Student: The target is ribonuclease M5: MPKIVVVEGTHDEALIKQVFKGQACIVTNGSEISKETLEMISSLSKDNDIIVFTDPDHPGERIRARVHEVVPKAIDCFIKKSDCISKNKKKVGVEHATSEEIKELLGPYLEGDIKAKGNITRNDIVALGLTGSNSSPLREAVSSKLNIGRPNAKTFLNRVNMLGITVKKLNEIVGEINGKNR

The starting design is a 70-residue minibinder: QRYASRNLSRNERRFYMDALLQGVARRGKEEGDKEEARKRAARSYRFFERQYGAPISLDEYMSRLERALQ

Computed backbone of the complex, before any changes:
Amino acid sequence: MPKIVVVEGTHDEALIKQVFKGQACIVTNGSEISKETLEMISSLSKDNDIIVFTDPDHPGERIRARVHEVVPKAIDCFIKKSDCISKNKKKVGVEHATSEEIKELLGPYLEGDIKAKGNITRNDIVALGLTGSNSSPLREAVSSKLNIGRPNAKTFLNRVNMLGITVKKLNEIVGEINGKNR
Amino acid sequence: QRYASRNLSRNERRFYMDALLQGVARRGKEEGDKEEARKRAARSYRFFERQYGAPISLDEYMSRLERALQ
């Protein structure tokens, strides 16, 4: 299925199109996404994969949340602040990433078919201690290794399944973290 | 801040505008209120013109809406 990348600004779009010639992008033009842009995204999602690639800040996460409200299956692509900080270190944003970083982050989503979602269940994450009382430290540690932001338990489940990782892989990561603490 | 129309070809603008129109028309059919759909479409045209530059006239856009509502 063709892919469309949702970004915040025209500089983000320009950088992505430089690396991936002809790549379709939708620009939200700032921290608030308009009803019309959400309508476009929703309509396009019927025949296109929607990939959200926004700044690692509160405005970027708000845009991501709004897109997920109208396209629950939207694919999340994340960039760490350390990979998109300006040279003077005063600004953070996708527009400050290198072409190599953009290729590494977006390439897996743009240069192949999006695979079916993984099959990790709520029971699987309960059994692994990734939800419930005192689960946040382990969930944050696993999320950091997987580069999926800092999700709550429900969002965590969705994000790991979007990566297509297996219960076996997830269990290995959890075991590695808990094994060091045994 | 620059208008996004400088980064989009005419074909891309047509593609995105059609997607917006189809969304407006679908909502209008679901709600059963053609007059509200026409008002929403006029607003969506003005939004698209400001954001990207409209690749077709308002009259053509509204004609397409009327066909989609039928």
């Amino acid at each position: 299925m063709p892919k469309i990348v949702v970004v915040e600004g025209t500089h983000d779009e320009a950088l992505i199109k430089q690396v991936f010639k002809g790549q379709a992008c939708i620009v939200t033009n700032g921290s608030e996404i308009s009803k019309e842009t959400l309508e476009m995204i929703s309509s396009l999602s019927k025949d296109n994969d929607i990939i959200v690639f926004t700044d690692p800040d509160h405005p970027g996460e708000r845009i991501r949340a709004r897109v997920h409200e109208v396209v629950p299956k939207a694919i999340d692509c994340f960039i760490k602040k350390s990979d998109c900080i300006s040279k003077n270190k005063k600004k953070v944003g996708v527009e400050h990433a290198t072409s190599e970083e953009i290729k590494e982050l977006l390439g897996p989503y743009l240069e192949g078919d999006i695979k079916a979602k993984g099959n990790i269940t709520r029971n699987d994450i309960v059994a692994l201690g990734l939800t419930g009382s005192n689960s946040s430290p382990l969930r944050e540690a696993v999320s950091s290794k997987l580069n999926i932001g800092r999700p709550n338990a429900k969002t965590f489940l969705n994000r790991v399944n979007m990566l297509g990782i297996t219960v076996k892989k997830l269990n290995e990561i959890v075991g590695e973290i808990n094994g060091k603490n045994r | 801040q620059r208008y996004a129309s400088r980064n989009l070809s005419r074909n891309e603008r047509r593609f995105y505008m059609d997607a917006l129109l189809q969304g407006v028309a679908r909502r209008g059919k679901e709600e059963g209120d053609k007059e509200e759909a026409r008002k929403r479409a006029a607003r969506s045209y003005r939004f698209f013109e400001r954001q990207y530059g409209a690749p077709i006239s308002l009259d053509e856009y509204m004609s397409r809406l009327e066909r989609a509502l039928q």

Where does it sit?

Tutor: Against the target's helix carrying Glu39, Met40, Ser43 and Leu44, and the strand from Cys25 to Val27, with Glu13 and Lys17 nearby. Every structure and binding outcome here is computed, and none is measured.

Student: The binder's Tyr16, in its first helix, hydrogen-bonds to the target's Cys25 backbone and rests against Cys25, Ile26, Met40 and Leu44. What's the verdict on leucine in place of Tyr16?

Tutor: Unfavourable, with weaker predicted binding and no reliable pose. Losing the ring and hydroxyl probably leaves too little support in this background. The starting design remains the current lead.

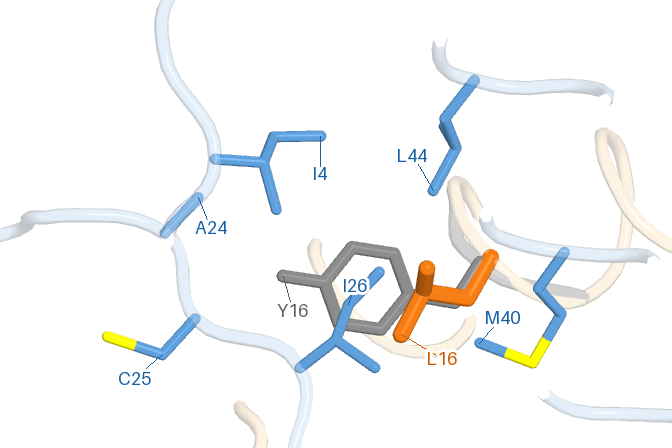
Leucine in place of Tyr16, overlaid on the earlier pose near the target's Cys25, Ile26 and Leu44, with the old side chain gray, the new orange and target residues blue. In every panel, a dashed line is a polar contact in that particular model; the text goes by what most predictions agree on, which may be fewer bonds.

Student: Take that substitution again, plus arginine in place of Leu8 and leucine in place of Ser44. Loop residue Leu8 grazes the target's Glu13 and Lys17; Ser44, in the second helix, grazes its Glu36. Better or worse?

Tutor: Far better, by prediction, and this becomes the current lead. The pose shifts. Arg8 pairs with the target's Glu13 and bonds to its Cys25 backbone, despite nearby Lys17. Leu16 nestles against the target's Ile4, Ala24, Ile26 and Leu44, while the binder's Leu44 meets its Glu39 and Met40. Arg8 may replace the tyrosine's backbone bond, but neither added substitution is isolated.

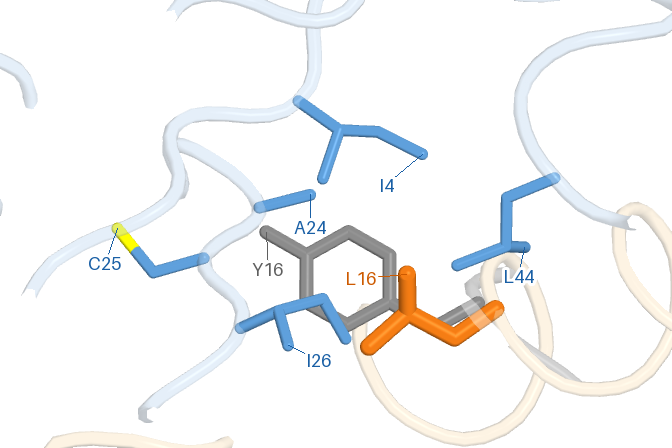
Leucine in place of Tyr16 by the target's Ile4, Ala24 and Ile26, with the old binder overlaid on the new pose.

Student: Next, glutamine in place of Arg8, leucine in place of Glu12 and phenylalanine in place of Leu20. Like Arg8, Glu12 bonds to the target's Cys25 backbone; it also pairs with Lys17. Leu20 touches the target's Met40. Is this design worse?

Tutor: Yes, predicted to be far worse, with no dependable pose. Removing both charges plausibly dismantles the polar anchor, though the bulkier ring could contribute.

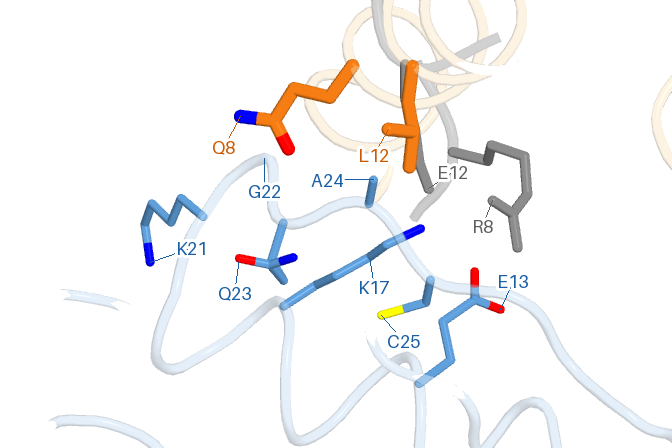
Leucine in place of Glu12 and glutamine in place of Arg8, overlaid on the earlier pose near the target's Glu13, Lys17 and Cys25.

Student: Tyr52, in the second helix, contacts the target's Ile26 and Met40 and bonds to its Val27 backbone. Could methionine in place of Tyr52 cost some grip?

Tutor: Yes, the modelled grip loosens greatly, and the placement becomes uncertain. Methionine is hydrophobic, but lacks the rigid ring and hydroxyl that seem to matter here.

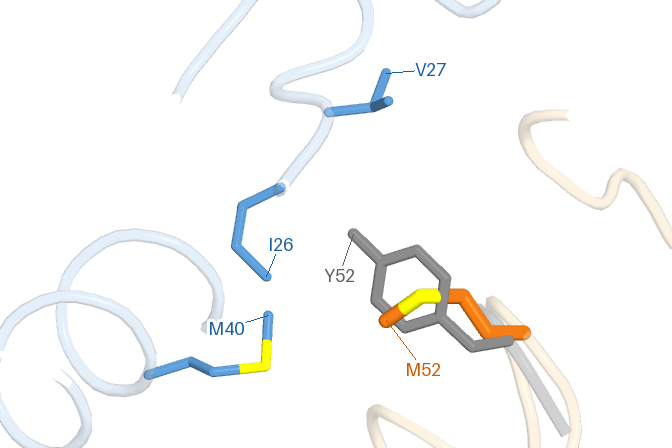
Methionine in place of Tyr52, overlaid on the earlier pose beside the target's Ile26, Val27 and Met40.

Student: Val24, in the first helix, only brushes the target's Ser43. Is alanine in place of Val24 beneficial, detrimental or neutral?

Tutor: Neutral, as predicted, so the current lead stays. Positions 20 and 24 gain backbone-mediated bonds with the target's Ser43, while the binder's Arg40 loses its salt bridge to Glu39. Valine's extra carbons apparently contribute little.

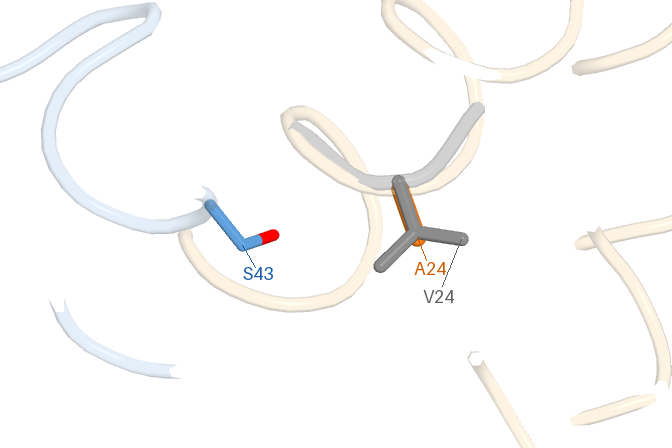
Alanine in place of Val24 beside the target's Ser43.

Student: Consider phenylalanine in place of Leu16, leucine in place of Ala19 and alanine in place of Leu44. Both original leucines cover hydrophobic target surface, while Ala19 skims the target's Ser43, Leu44 and Asn48. How does that stack up?

Tutor: Far behind in the predictions, without a convincing pose. Crowding along the first helix and lost packing from the second are both possible causes.

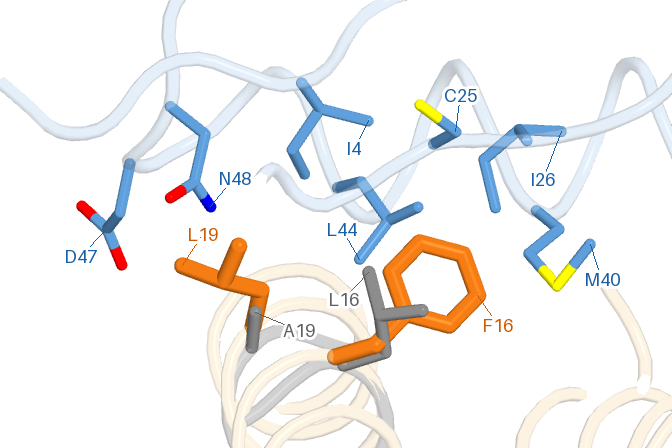
Phenylalanine in place of Leu16 and leucine in place of Ala19, overlaid on the earlier pose near the target's Ile4, Ile26 and Leu44.

Student: Back to that faint contact with the target's Ser43: what's the verdict on threonine in place of Val24?

Tutor: Favourable: predicted binding improves, making this the current lead. Thr24 hydrogen-bonds to Ser43, and the binder's Arg27 gains packing against Ser43 and Lys46. Threonine matches valine's size and alanine changes little, so the hydroxyl is the likely reason.

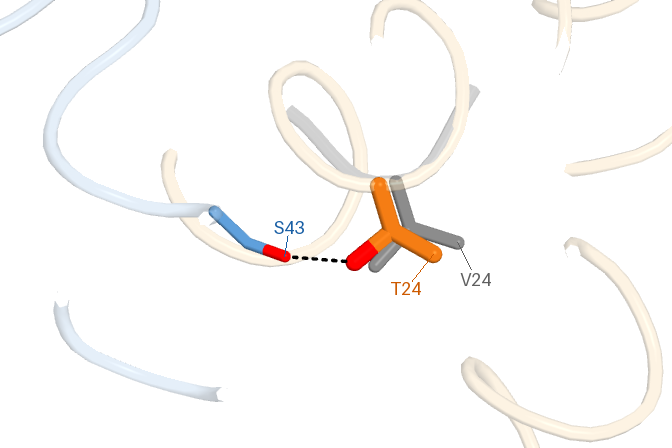
Threonine in place of Val24 beside the target's Ser43.

Student: Now lysine in place of Ala4, tyrosine in place of Ser5 and leucine in place of Arg40. In the loop, Ala4 grazes the target's Thr10 and Glu13, and Ser5 has no consistent partner. Arg40 brushes the target's Ser43. Would binding be better or worse?

Tutor: Better, by prediction, and all three carry forward. Tyr5 lies against the target's Thr10 and Val27 and bonds to Asn29, which Lys4 hardly reaches. Leu40 rests on the target's Glu39, whose salt bridge passes from the binder's Arg43 to Arg27. Tyr5 plausibly extends the interface, but its share is unknown.

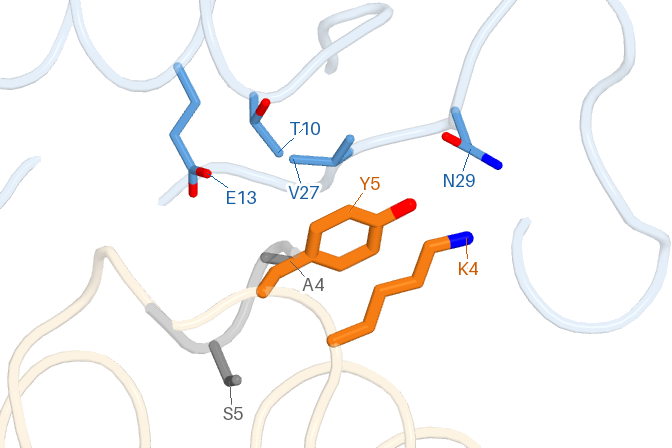
Tyrosine in place of Ser5 and lysine in place of Ala4 near the target's Thr10, Val27 and Asn29.

Student: Suppose arginine in place of Tyr5, glutamate in place of Ala19 and serine in place of Arg26. Tyr5 has those new contacts, Ala19 still only skims the target, and Arg26 bonds to the target's Lys46 backbone and pairs with Asp47. Is this design worse?

Tutor: Yes, far worse in the model, which finds no trustworthy pose. It probably gives up anchors at both ends of the site while putting a charge near the target's Leu44.

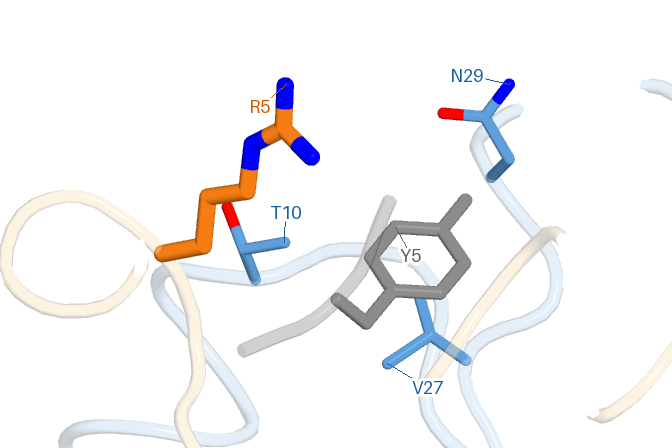
Arginine in place of Tyr5, overlaid on the earlier pose near the target's Thr10, Val27 and Asn29.

Student: Take threonine in place of Glu12, tryptophan in place of Leu16 and aspartate in place of Arg27. Glu12 holds the target's Lys17 and Cys25, Leu16 sits among its hydrophobic residues, and Arg27 engages its Glu39, Ser42, Ser43 and Lys46. Could these cost some grip?

Tutor: Yes, the predicted grip loosens sharply, leaving no clear pose. Aspartate may repel the target's Glu39, tryptophan may be too large, and threonine cannot pair with Lys17.

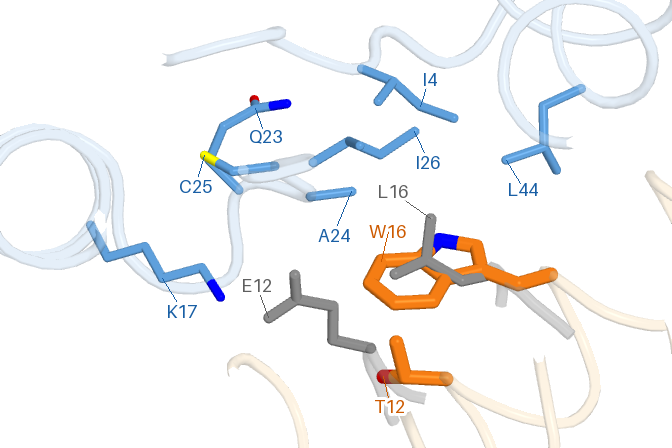
Tryptophan in place of Leu16 and threonine in place of Glu12 near the target's Ile4, Lys17, Cys25 and Ile26.

Student: Choose a label for arginine in place of Lys4, asparagine in place of Leu20 and tyrosine in place of Glu30. The originals respectively graze the target's Asn29, cover its Met40 and pair with its Lys46.

Tutor: Strongly detrimental, as computed. Arg4 and Tyr30 find no lasting partners, Asn20 only skims the target's Met40, Ser43 and Leu44, and Tyr5 loses its packing. Losing both hydrophobic cover and a salt bridge could explain it.

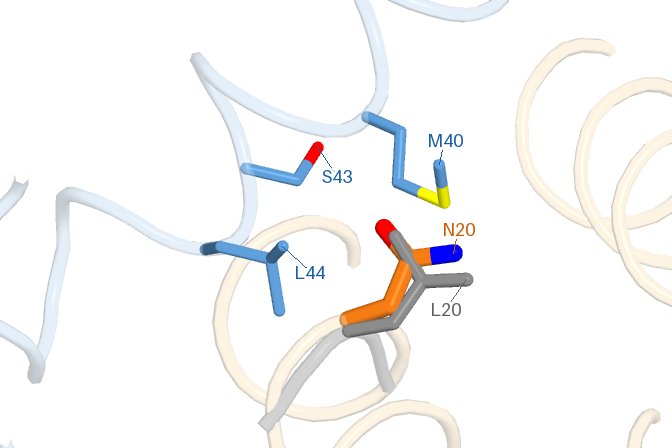
Asparagine in place of Leu20 near the target's Met40, Ser43 and Leu44.

Student: What about serine in place of Arg8, histidine in place of Leu20 and lysine in place of Tyr52? Arg8 and Tyr52 bond to the target's strand, and Leu20 and Tyr52 share its Met40. How does this design compare?

Tutor: It is predicted to fall far behind, with no settled pose. Serine is probably too short to stand in for arginine, and polar replacements seem ill suited to Met40.

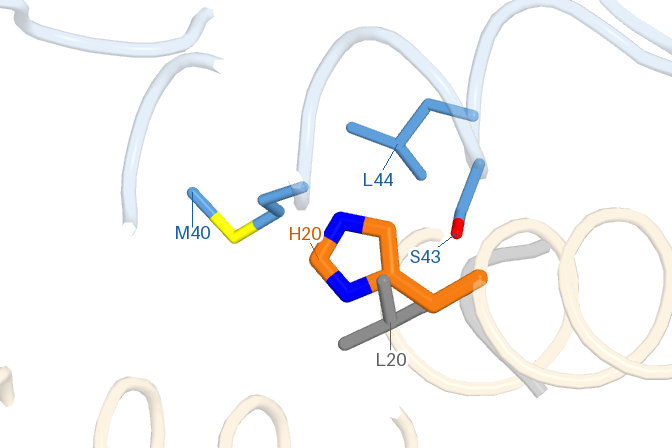
Histidine in place of Leu20, overlaid on the earlier pose near the target's Met40, Ser43 and Leu44.

Student: What's the verdict on restoring leucine in place of Arg8, valine in place of Thr24 and arginine in place of Leu40? Their main target partners are currently Glu13 and Cys25, Ser43, and Glu39, respectively.

Tutor: Unfavourable, with much weaker predicted binding. Leu8 and Val24 make only glancing contact, and Glu12 loses its bond to the target's Cys25. Arg40 pairs with the target's Glu39, but that apparently cannot offset the lost polar contacts.

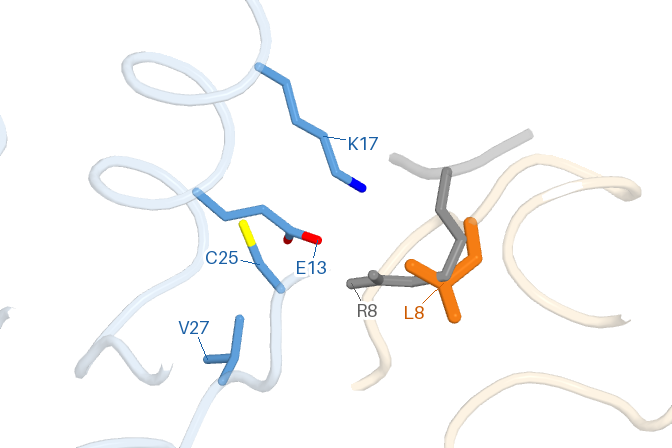
Leucine in place of Arg8 near the target's Glu13, Lys17 and Cys25.

Student: Gly23, in the first helix, lightly touches the target's Ser43 and Lys46. Better or worse with asparagine in place of Gly23?

Tutor: Far worse, apparently: no reliable pose is predicted. Such slight contacts don't explain it, but the helices may approach too closely to leave room for asparagine.

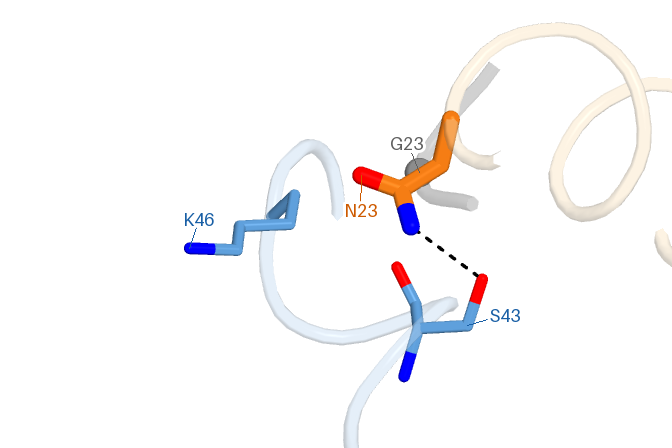
Asparagine in place of Gly23 near the target's Ser43 and Lys46.

Student: Take phenylalanine in place of Tyr5, glycine in place of Ala19 and isoleucine in place of Thr24. Tyr5 and Thr24 bond to the target's Asn29 and Ser43, while Ala19 grazes its helix. Is this design worse than the current lead?

Tutor: Yes, it is predicted to be worse. Phe5 keeps no stable contact, and Gly19 and Ile24 only brush the target. The missing hydroxyls are likely culprits, though glycine may also loosen the binder's helix.

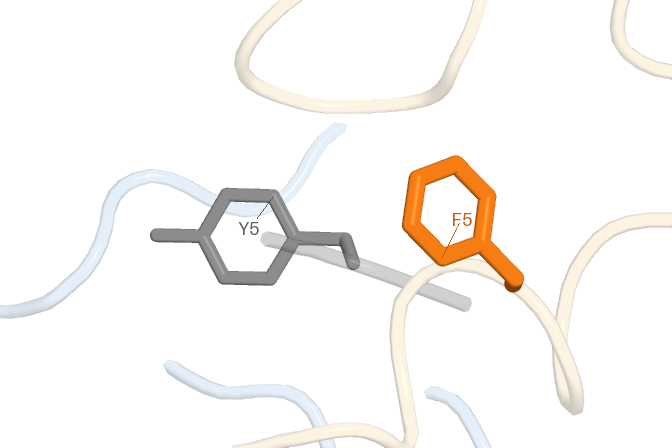
Phenylalanine in place of Tyr5, with the old binder overlaid on the new pose and no target residue close enough to draw.

Student: Which design is best overall?

Tutor: The one carrying Lys4, Tyr5, Arg8, Leu16, Thr24, Leu40 and Leu44. Its predicted binding far exceeds the start's, with a confidently modelled interface: QRYKYRNRSRNERRFLMDALLQGTARRGKEEGDKEEARKLAARLYRFFERQYGAPISLDEYMSRLERALQ

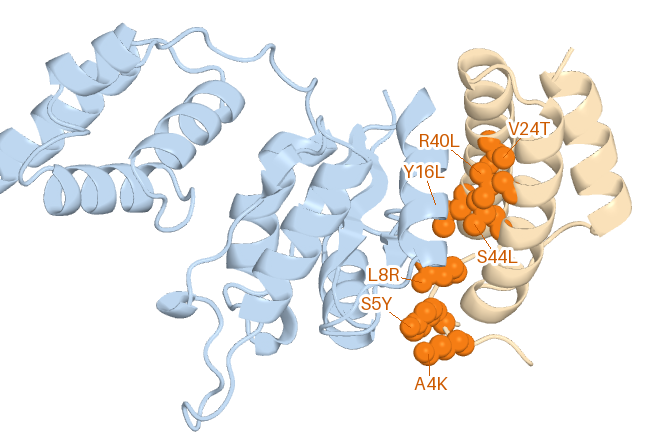
The final complex, with the target pale blue, the binder pale orange and side chains that differ from the start as orange spheres.

Student: So what does this target want?

Tutor: The predictions favour a hydrophobic centre with polar anchors around it. The binder's Phe15, Leu16, Leu20, Leu44, Phe47 and Tyr52 cover the surface around the target's Ile4, Ile26 and Met40, although Leu16 fares well only with accompanying substitutions. Arg8, Glu12 and Tyr52 bond to the target strand's backbone, and hydroxyls on Tyr5 and Thr24 reach the target's Asn29 and Ser43. Charges should complement the target's: Arg8 with Glu13, Glu12 with Lys17, Arg26 with Asp47, Arg27 with Glu39, and Glu30 with Lys46.

Single substitutions argue for keeping Tyr52 and Gly23 and choosing Thr24. More tentatively, since the evidence comes from combinations, the predictions favour avoiding bulk at binder positions 16 and 19, polar residues at 20, and loss of those paired charges.